Substitutions in a nanobody designed against a Prevotellaceae Abi family protein

The target was an Abi family protein from Prevotellaceae, possibly a single domain of it. The site consisted mostly of loops, chiefly a long stretch rich in proline and hydrophobic residues, and the binder was a 124-residue nanobody (VHH). All structures and effects on binding described here came from computational prediction, and none was measured in a laboratory.

Target sequence: MNHFKETYTNQYPPSWMLTEILPFGVITNVYSNIKNKKIKKCIAQSFGLQVAPFESWLTIITVTRNSCCHHARVWNRVFSIRATMPIRMSRPWITLPTDPLKVYFDMCIIKYFLDIISPNNDMLDKMNRLFATFPEVDKAALGFPSGWENEPLWQ

Starting nanobody: QVQLQESGGGLEQAGDSLRLSCAASGLTFSNGPMGWFRQAPGKEREFVAYIGGSGGTTYYTNSVKGRFTISRDNAKNTVYLQMNSLKPEDTAVYYCARSEGGFFSARADYIDYWGQGTQVTVSS

Predicted complex (target, then binder):
């Protein structure tokens, strides 16, 4: 039981989530190397983001994927990479205060991008099934605020 | 240029009430989200309450739900924290907080602007 709990608690997001975010590592490298600033801006705007937040959020997805892919212990400690926050959101996002260095915020970023690139994604359904399977998981410790299910991003 | 000034702190008995105010000036976006944090001696600054820019959305840390009420008067650029049923564990310096954008973090190191703080002390 302790090994099982440690494995699942320390390796969020789950392997199904890795499959959906796998191409972002390549996209992040390509985007960071684009020299034409008009092209960079156009791409970010298609996601409803400014260049700096968009590039920052791609990097966070890549770090999250790399942690999972290397079987690295998913640490309960804060990641060192600080997300660049957008000033305004033109698409559904979150409104409740959260800790940007906890797993919940990373999942929010992934959901935001998935809603654009895969509009019929089942990420919320998969998350709900995971929490139902492992009811001992403390969502608050992972950064989930009370009422997160009612946020515009998750509706 | 942004300045946040808290007022209304003081010494109270357990069970009493207190109202804090935070006057804001120099804001680029007058109707952005705001909130309160507190710092007890020897502890990190922790989130207490949040209010959205329009005033319709509020959120509270679990230890103050049902006892504290955050509100705002956008005409005065002022945010209030009504603190009822005070407990000794509410003893702290209370800080008004504002972020530059539309996102308000529960994490203090993501907050862009702080007030000077106002001491609230609750004796048992």
């Amino acid at each position: 039981m302790n090994h099982f709990k440690e494995t699942y608690t320390n390796q969020y997001p789950p392997s199904w989530m890795l499959t959906e975010i796998l191409p972002f590592g390549v996209i992040t490298n390509v985007y960071s190397n684009i020299k034409n600033k008009k092209i960079k801006k156009c791409i970010a705007q298609s996601f409803g983001l400014q260049v700096a937040p968009f590039e920052s959020w791609l990097t966070i997805i890549t770090v999250t994927r790399n942690s999972c892919c290397h079987h690295a212990r998913v640490w309960n400690r804060v990641f060192s990479i600080r997300a660049t926050m957008p000033i305004r959101m033109s698409r559904p996002w979150i409104t409740l205060p959260t800790d940007p260095l906890k797993v919940y915020f990373d999942m929010c970023i992934i959901k935001y991008f998935l809603d654009i690139i895969s509009p019929n994604n089942d990420m919320l359904d998969k998350m709900n099934r995971l929490f139902a399977t492992f009811p001992e998981v403390d969502k608050a410790a992972l950064g989930f605020p009370s009422g997160w299910e009612n946020e515009p991003l998750w509706q | 240029q942004v300045q946040l000034q808290e007022s209304g702190g003081g010494l109270e008995q357990a069970g009493d009430s207190l109202r804090l105010s935070c006057a804001a000036s120099g804001l680029t976006f007058s109707n952005g989200p705001m909130g309160w944090f507190r710092q007890a001696p020897g502890k990190e600054r922790e989130f207490v309450a949040y209010i959205g820019g329009s005033g319709g959305t509020t959120y509270y840390t679990n230890s103050v739900k049902g006892r504290f009420t955050i509100s705002r008067d956008n005409a005065k650029n002022t945010v209030y924290l009504q603190m009822n049923s005070l407990k000794p564990e509410d003893t702290a310096v209370y800080y008004c907080a504002r972020s530059e954008g539309g996102f308000f973090s529960a994490r203090a190191d993501y907050i862009d602007y702080w007030g000077q703080g106002t001491q609230v002390t609750v004796s048992s």

Residues were numbered sequentially along each chain, without an antibody numbering scheme. In the starting model, CDR3 lay along the target between R82 and F105, while CDR2 and framework residue F47 gathered around target P97. Substitutions always refer to the nanobody. Each variant was built on and compared with the parent sequence, meaning the best design up to that point.

1. Y59W ranked worse than the parent sequence. In CDR2, Y59 had rested against target L96, P97, P145 and S146 and formed a hydrogen bond with the S146 backbone. The variant had no reliable binding pose. Tryptophan is aromatic too, but it is bulkier and places its polar group differently, so it may have been unable to reproduce that fit.

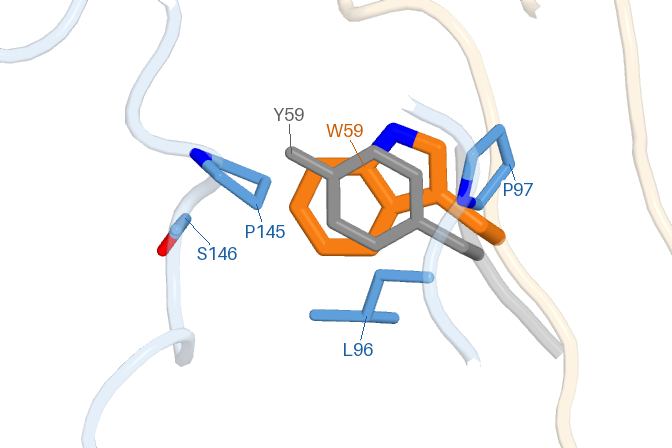
Y59W beside target L96, P97, P145 and S146, with the old side chain in gray, the new one in orange and target residues in blue. Throughout, dashed lines are the polar contacts of just the one model drawn; the discussion ignores those that don't recur across predictions.

2. F104N also ranked worse. This CDR3 phenylalanine had only grazed target L96, P97 and T98, yet with a small polar amide in its place the nanobody could not be positioned with confidence. Such light contacts did not explain the result, although the ring may have helped shape CDR3.

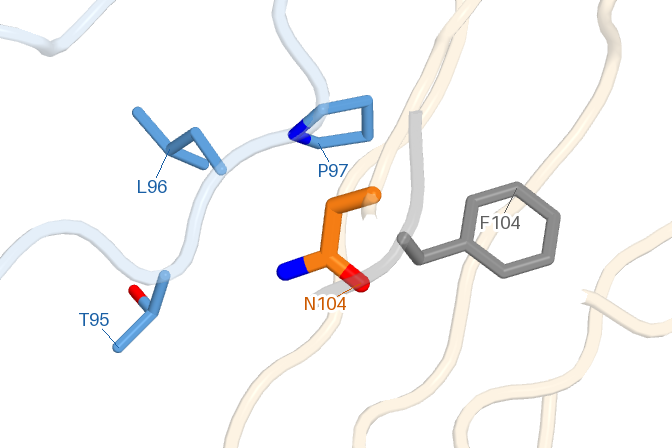
F104N near target T95, L96 and P97.

3. With T57F, in CDR2, the design ranked worse. T57 had made no consistent contact with the target, and the variant's pose was uncertain. No lost interaction accounted for this, but a rigid aromatic ring may have been hard to accommodate at the edge of the interface.

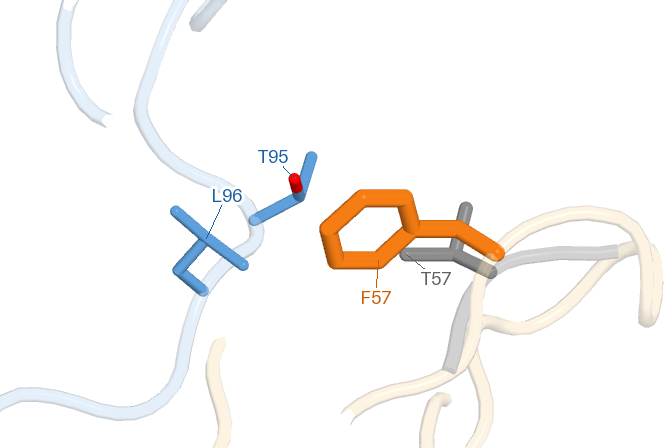
T57F near target T95 and L96.

4. Y50F ranked better and became the parent sequence. In CDR2, Y50 had packed against target P97 and hydrogen-bonded to the backbone of target T95. Phenylalanine gave up that bond and kept the proline contact. The ring therefore seemed to be the useful part, and the hydroxyl's bond may not have repaid the cost of removing it from water.

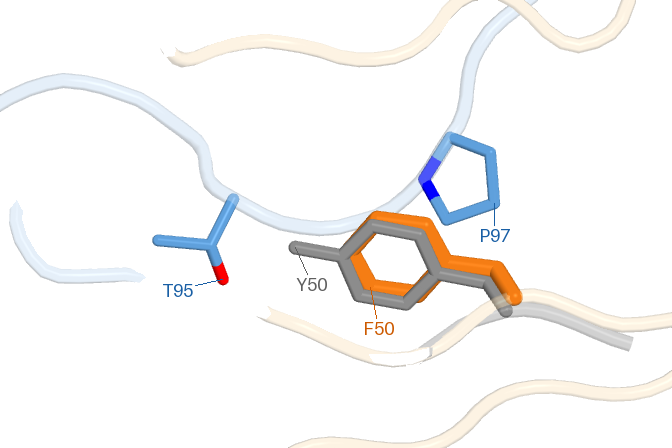
Y50F beside target T95 and P97.

5. Y110I ranked far worse. Y110, in CDR3, had lain against target R82, M85 and P100, with a hydrogen bond to the backbone of target A83. No dependable pose emerged with isoleucine. Although hydrophobic, it lacks tyrosine's reach, flat face and hydroxyl, and probably could not span the same surface.

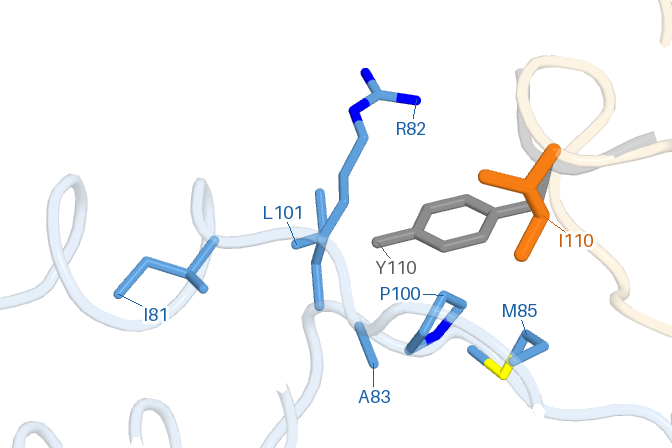
Y110I among target I81, R82, A83, M85, P100 and L101.

6. The combination T57F/F104L/D109E ranked far worse. In the parent sequence, T57 brushed target L96 and F104 brushed target L96, P97 and T98, while D109 in CDR3 held target R82 through a salt bridge and a hydrogen bond from its own backbone. The variant lacked a trustworthy pose. T57F had already been unfavorable alone, but the shares of the smaller leucine and the longer glutamate could not be separated.

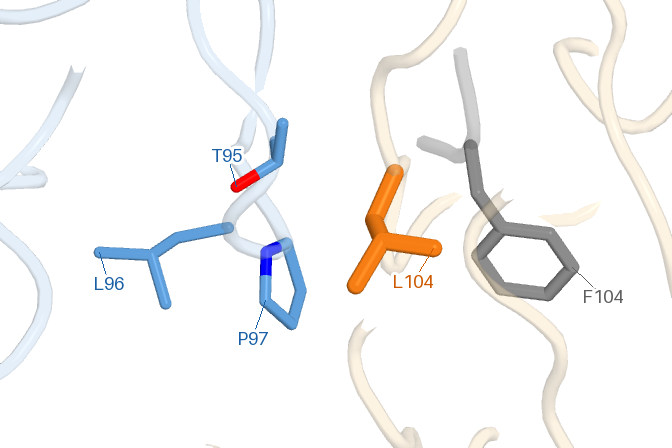
F104L near target T95, L96 and P97.

7. Y110K ranked far worse, and its placement was unresolved. Lysine exchanged the ring that had covered target R82, M85 and P100 for a flexible chain, and would have brought a positive charge near R82. Since neutral isoleucine had also fared badly, loss of the tyrosine was a likelier common cause than repulsion.

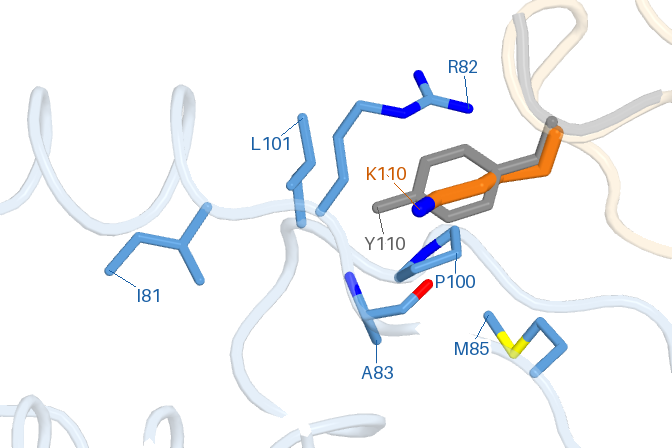
Y110K, laid onto the earlier design's pose, with target I81, R82, A83, M85, P100 and L101.

8. The D109Y variant ranked worse. Tyrosine removed the carboxylate that had paired with target R82, and no convincing pose remained. A small acidic residue plausibly suited this arginine better than a large neutral ring did, though charge and size had changed together.

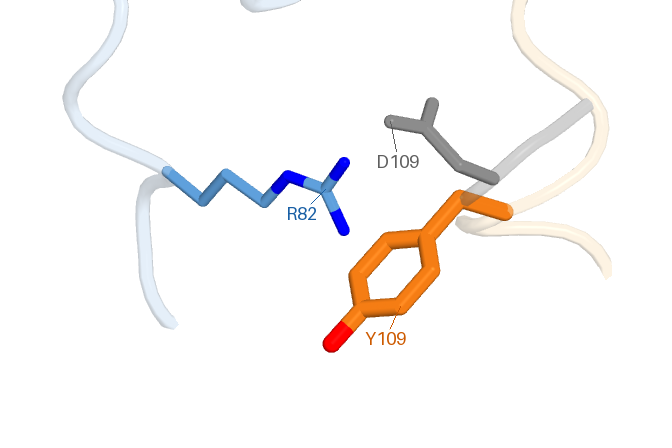
D109Y beside target R82.

9. Y59F ranked far worse. It retained the ring that had met target L96, P97, P145 and S146 and deleted only the hydroxyl bonded to the S146 backbone, yet the complex could no longer be modelled reliably. That bond thus appeared important. The same deletion had helped at nanobody position 50, so the value of a hydroxyl evidently depended on its surroundings.

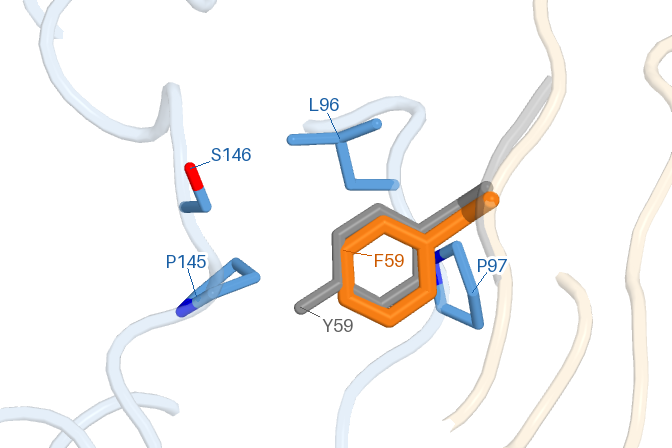
Y59F beside target L96, P97, P145 and S146.

10. G56R left the ranking essentially unchanged and was not kept. Neither glycine nor arginine at this CDR2 position touched the target consistently, which suggested that the added side chain pointed into solvent.

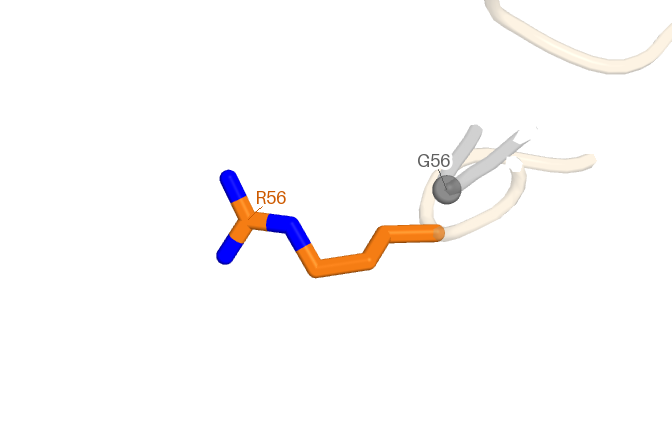
G56R, with no target residue close enough to be drawn.

11. Together, Y59N/F103Y/Y110F ranked worse, with no well-defined pose. Asparagine shortened the side chain that had reached target S146, and Y110F removed the hydroxyl that had bonded to target A83. F103Y added a polar group to a CDR3 ring that, in the current parent sequence, sat against target P86, M89, W93 and I94. Each was a plausible liability, but none was tested alone.

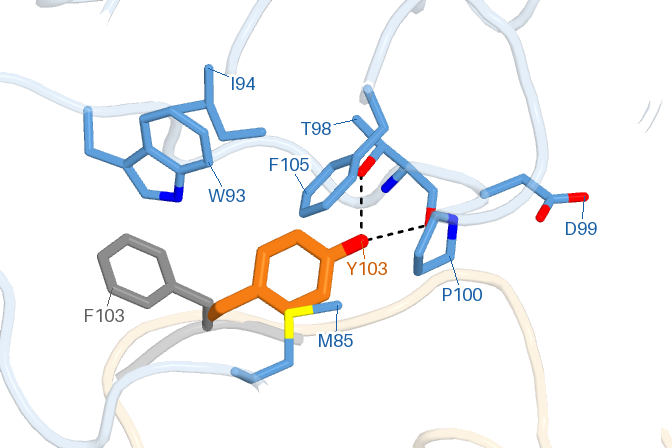
F103Y among target M85, W93, I94, T98, D99, P100 and F105.

12. A106T, in CDR3, ranked better and was carried forward with Y50F. Threonine preserved alanine's packing against target P97 and T98 and its main-chain hydrogen bond with T98, while its hydroxyl reached the backbone of target D99. Nearby, nanobody S105 lost its bond to target T98, but F103 gained contact with T98, and F104 packed against target P97 and paired with T98 backbone to backbone. A small polar side chain apparently suited this exposed main chain and helped seat the loop.

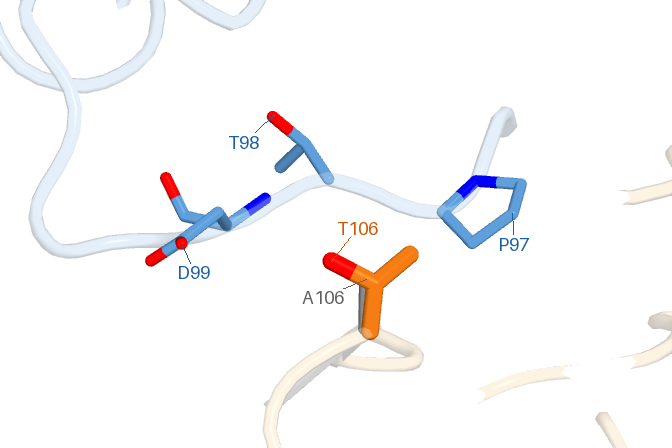
A106T beside target P97, T98 and D99.

13. E100R ranked about the same as the parent sequence and was set aside. This CDR3 position made no lasting target contact with either charge, which probably explained the indifference. Nanobody F103 lost its contact with target I94, at no evident cost.

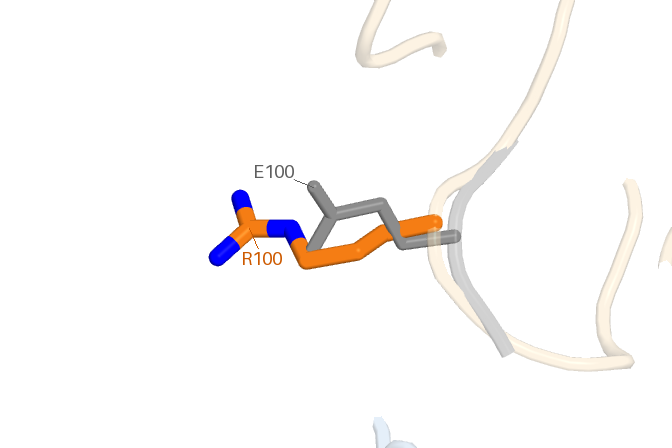
E100R, with no target residue near enough to be shown.

14. G101L/T106L/Y110K ranked far worse, and no credible pose was found. Leucine added bulk at G101, which had skimmed target P86 and I87, and at position 106 it removed the hydroxyl bonded to target D99. Lysine replaced the ring that now lay on target R82, M85, P100 and L101. Y110K had been very unfavorable alone and might have sufficed, leaving the effects of the leucines unknown.

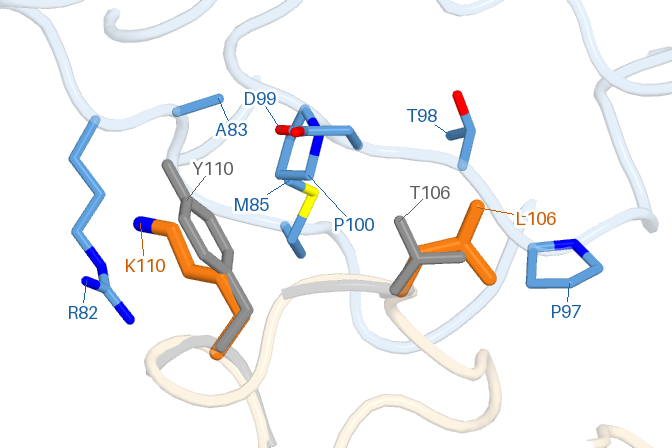
Y110K and T106L, laid onto the earlier design's pose, with target R82, A83, M85 and P97 to P100.

15. T57K/E100R/G102P ranked better and became the parent sequence. Where T57 had only brushed target L96, lysine packed against it, hydrogen-bonded to target T95 and formed a salt bridge with target E151. Unlike phenylalanine, it offered a flexible chain with a charged tip. Nanobody R100 now leaned on target I87. G102 had made slight contact with target I87 and I94, whereas proline settled against I87, R88 and M89 and may have stiffened CDR3. Nanobody S105 also gained contact with target P100. Because E100R alone had been neutral, the gain probably required at least one of the other substitutions, but neither was isolated.

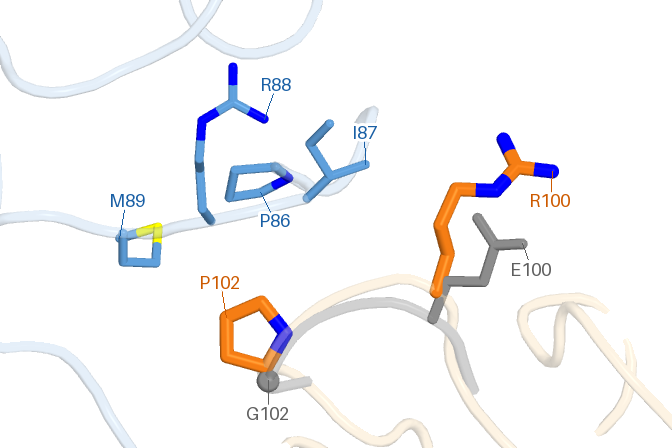
G102P and E100R near target P86, I87, R88 and M89.

16. Y59D ranked far worse and was discarded. The tyrosine's contacts with target L96, P97, P145 and S146 disappeared, and aspartate instead lay against target R88 in a salt bridge, suggesting that the nanobody had shifted. Nanobody R100 and P102 lost contact with target I87, and F104 with target P97. The new charge pair apparently could not replace the combined ring and hydroxyl of tyrosine.

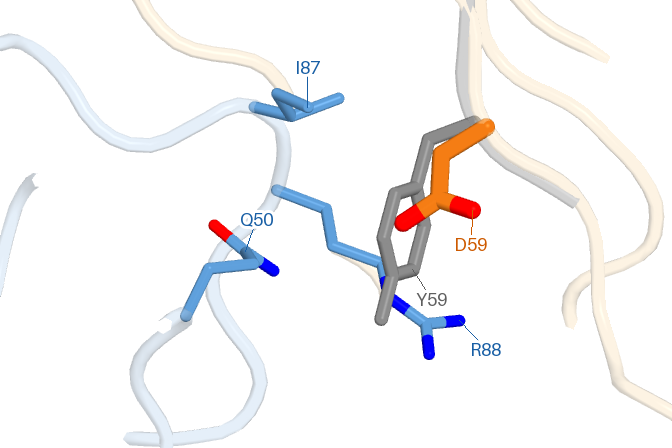
Y59D, with the old binder laid onto the new pose, near target Q50, I87 and R88.

The best design overall was variant 15, carrying Y50F/T57K/E100R/G102P/A106T. It ranked far better than the starting nanobody, and its predicted interface was of moderate confidence.

Final nanobody: QVQLQESGGGLEQAGDSLRLSCAASGLTFSNGPMGWFRQAPGKEREFVAFIGGSGGKTYYTNSVKGRFTISRDNAKNTVYLQMNSLKPEDTAVYYCARSRGPFFSTRADYIDYWGQGTQVTVSS

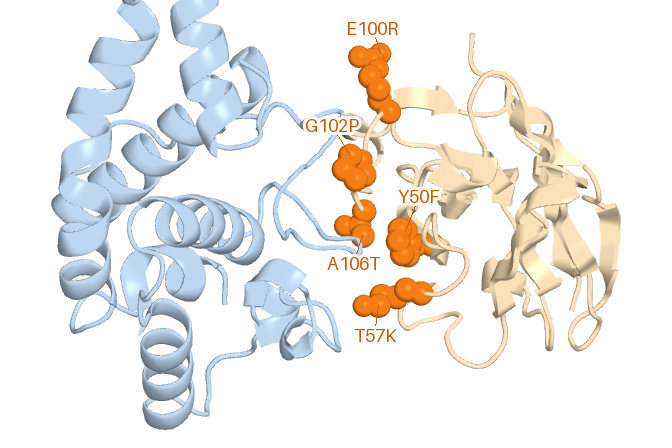
The final complex, with the target in pale blue, the nanobody in pale orange and the side chains that differ from the start as orange spheres.

Overall, the predictions favored a binder that surrounded target P97 with aromatic rings, here F47, F50, Y59 and F104. Phenylalanine was preferred at position 50, whereas position 59 called for tyrosine, probably to combine packing with a bond to the target S146 backbone. In CDR3, the models favored a small hydroxyl-bearing residue at 106 against the main chain of target T98 and D99, and tyrosine at 110 over target R82, M85, P100 and L101. They also placed F103 in the hydrophobic patch around target M85, I94 and F105, and R107 along target D99 to L101. Aspartate was best retained at 109, although only its backbone bond to target R82 persisted in the final model. K57, reaching target E151, and P102 and R100, against target I87, were favored as a group.

The predictions argued against replacing Y59 or Y110, even Y59 with another aromatic residue, and against phenylalanine at 57, asparagine at 104 or tyrosine at 109. Adding positive charge alone at 56 or 100, where it found no partner, brought no predicted benefit.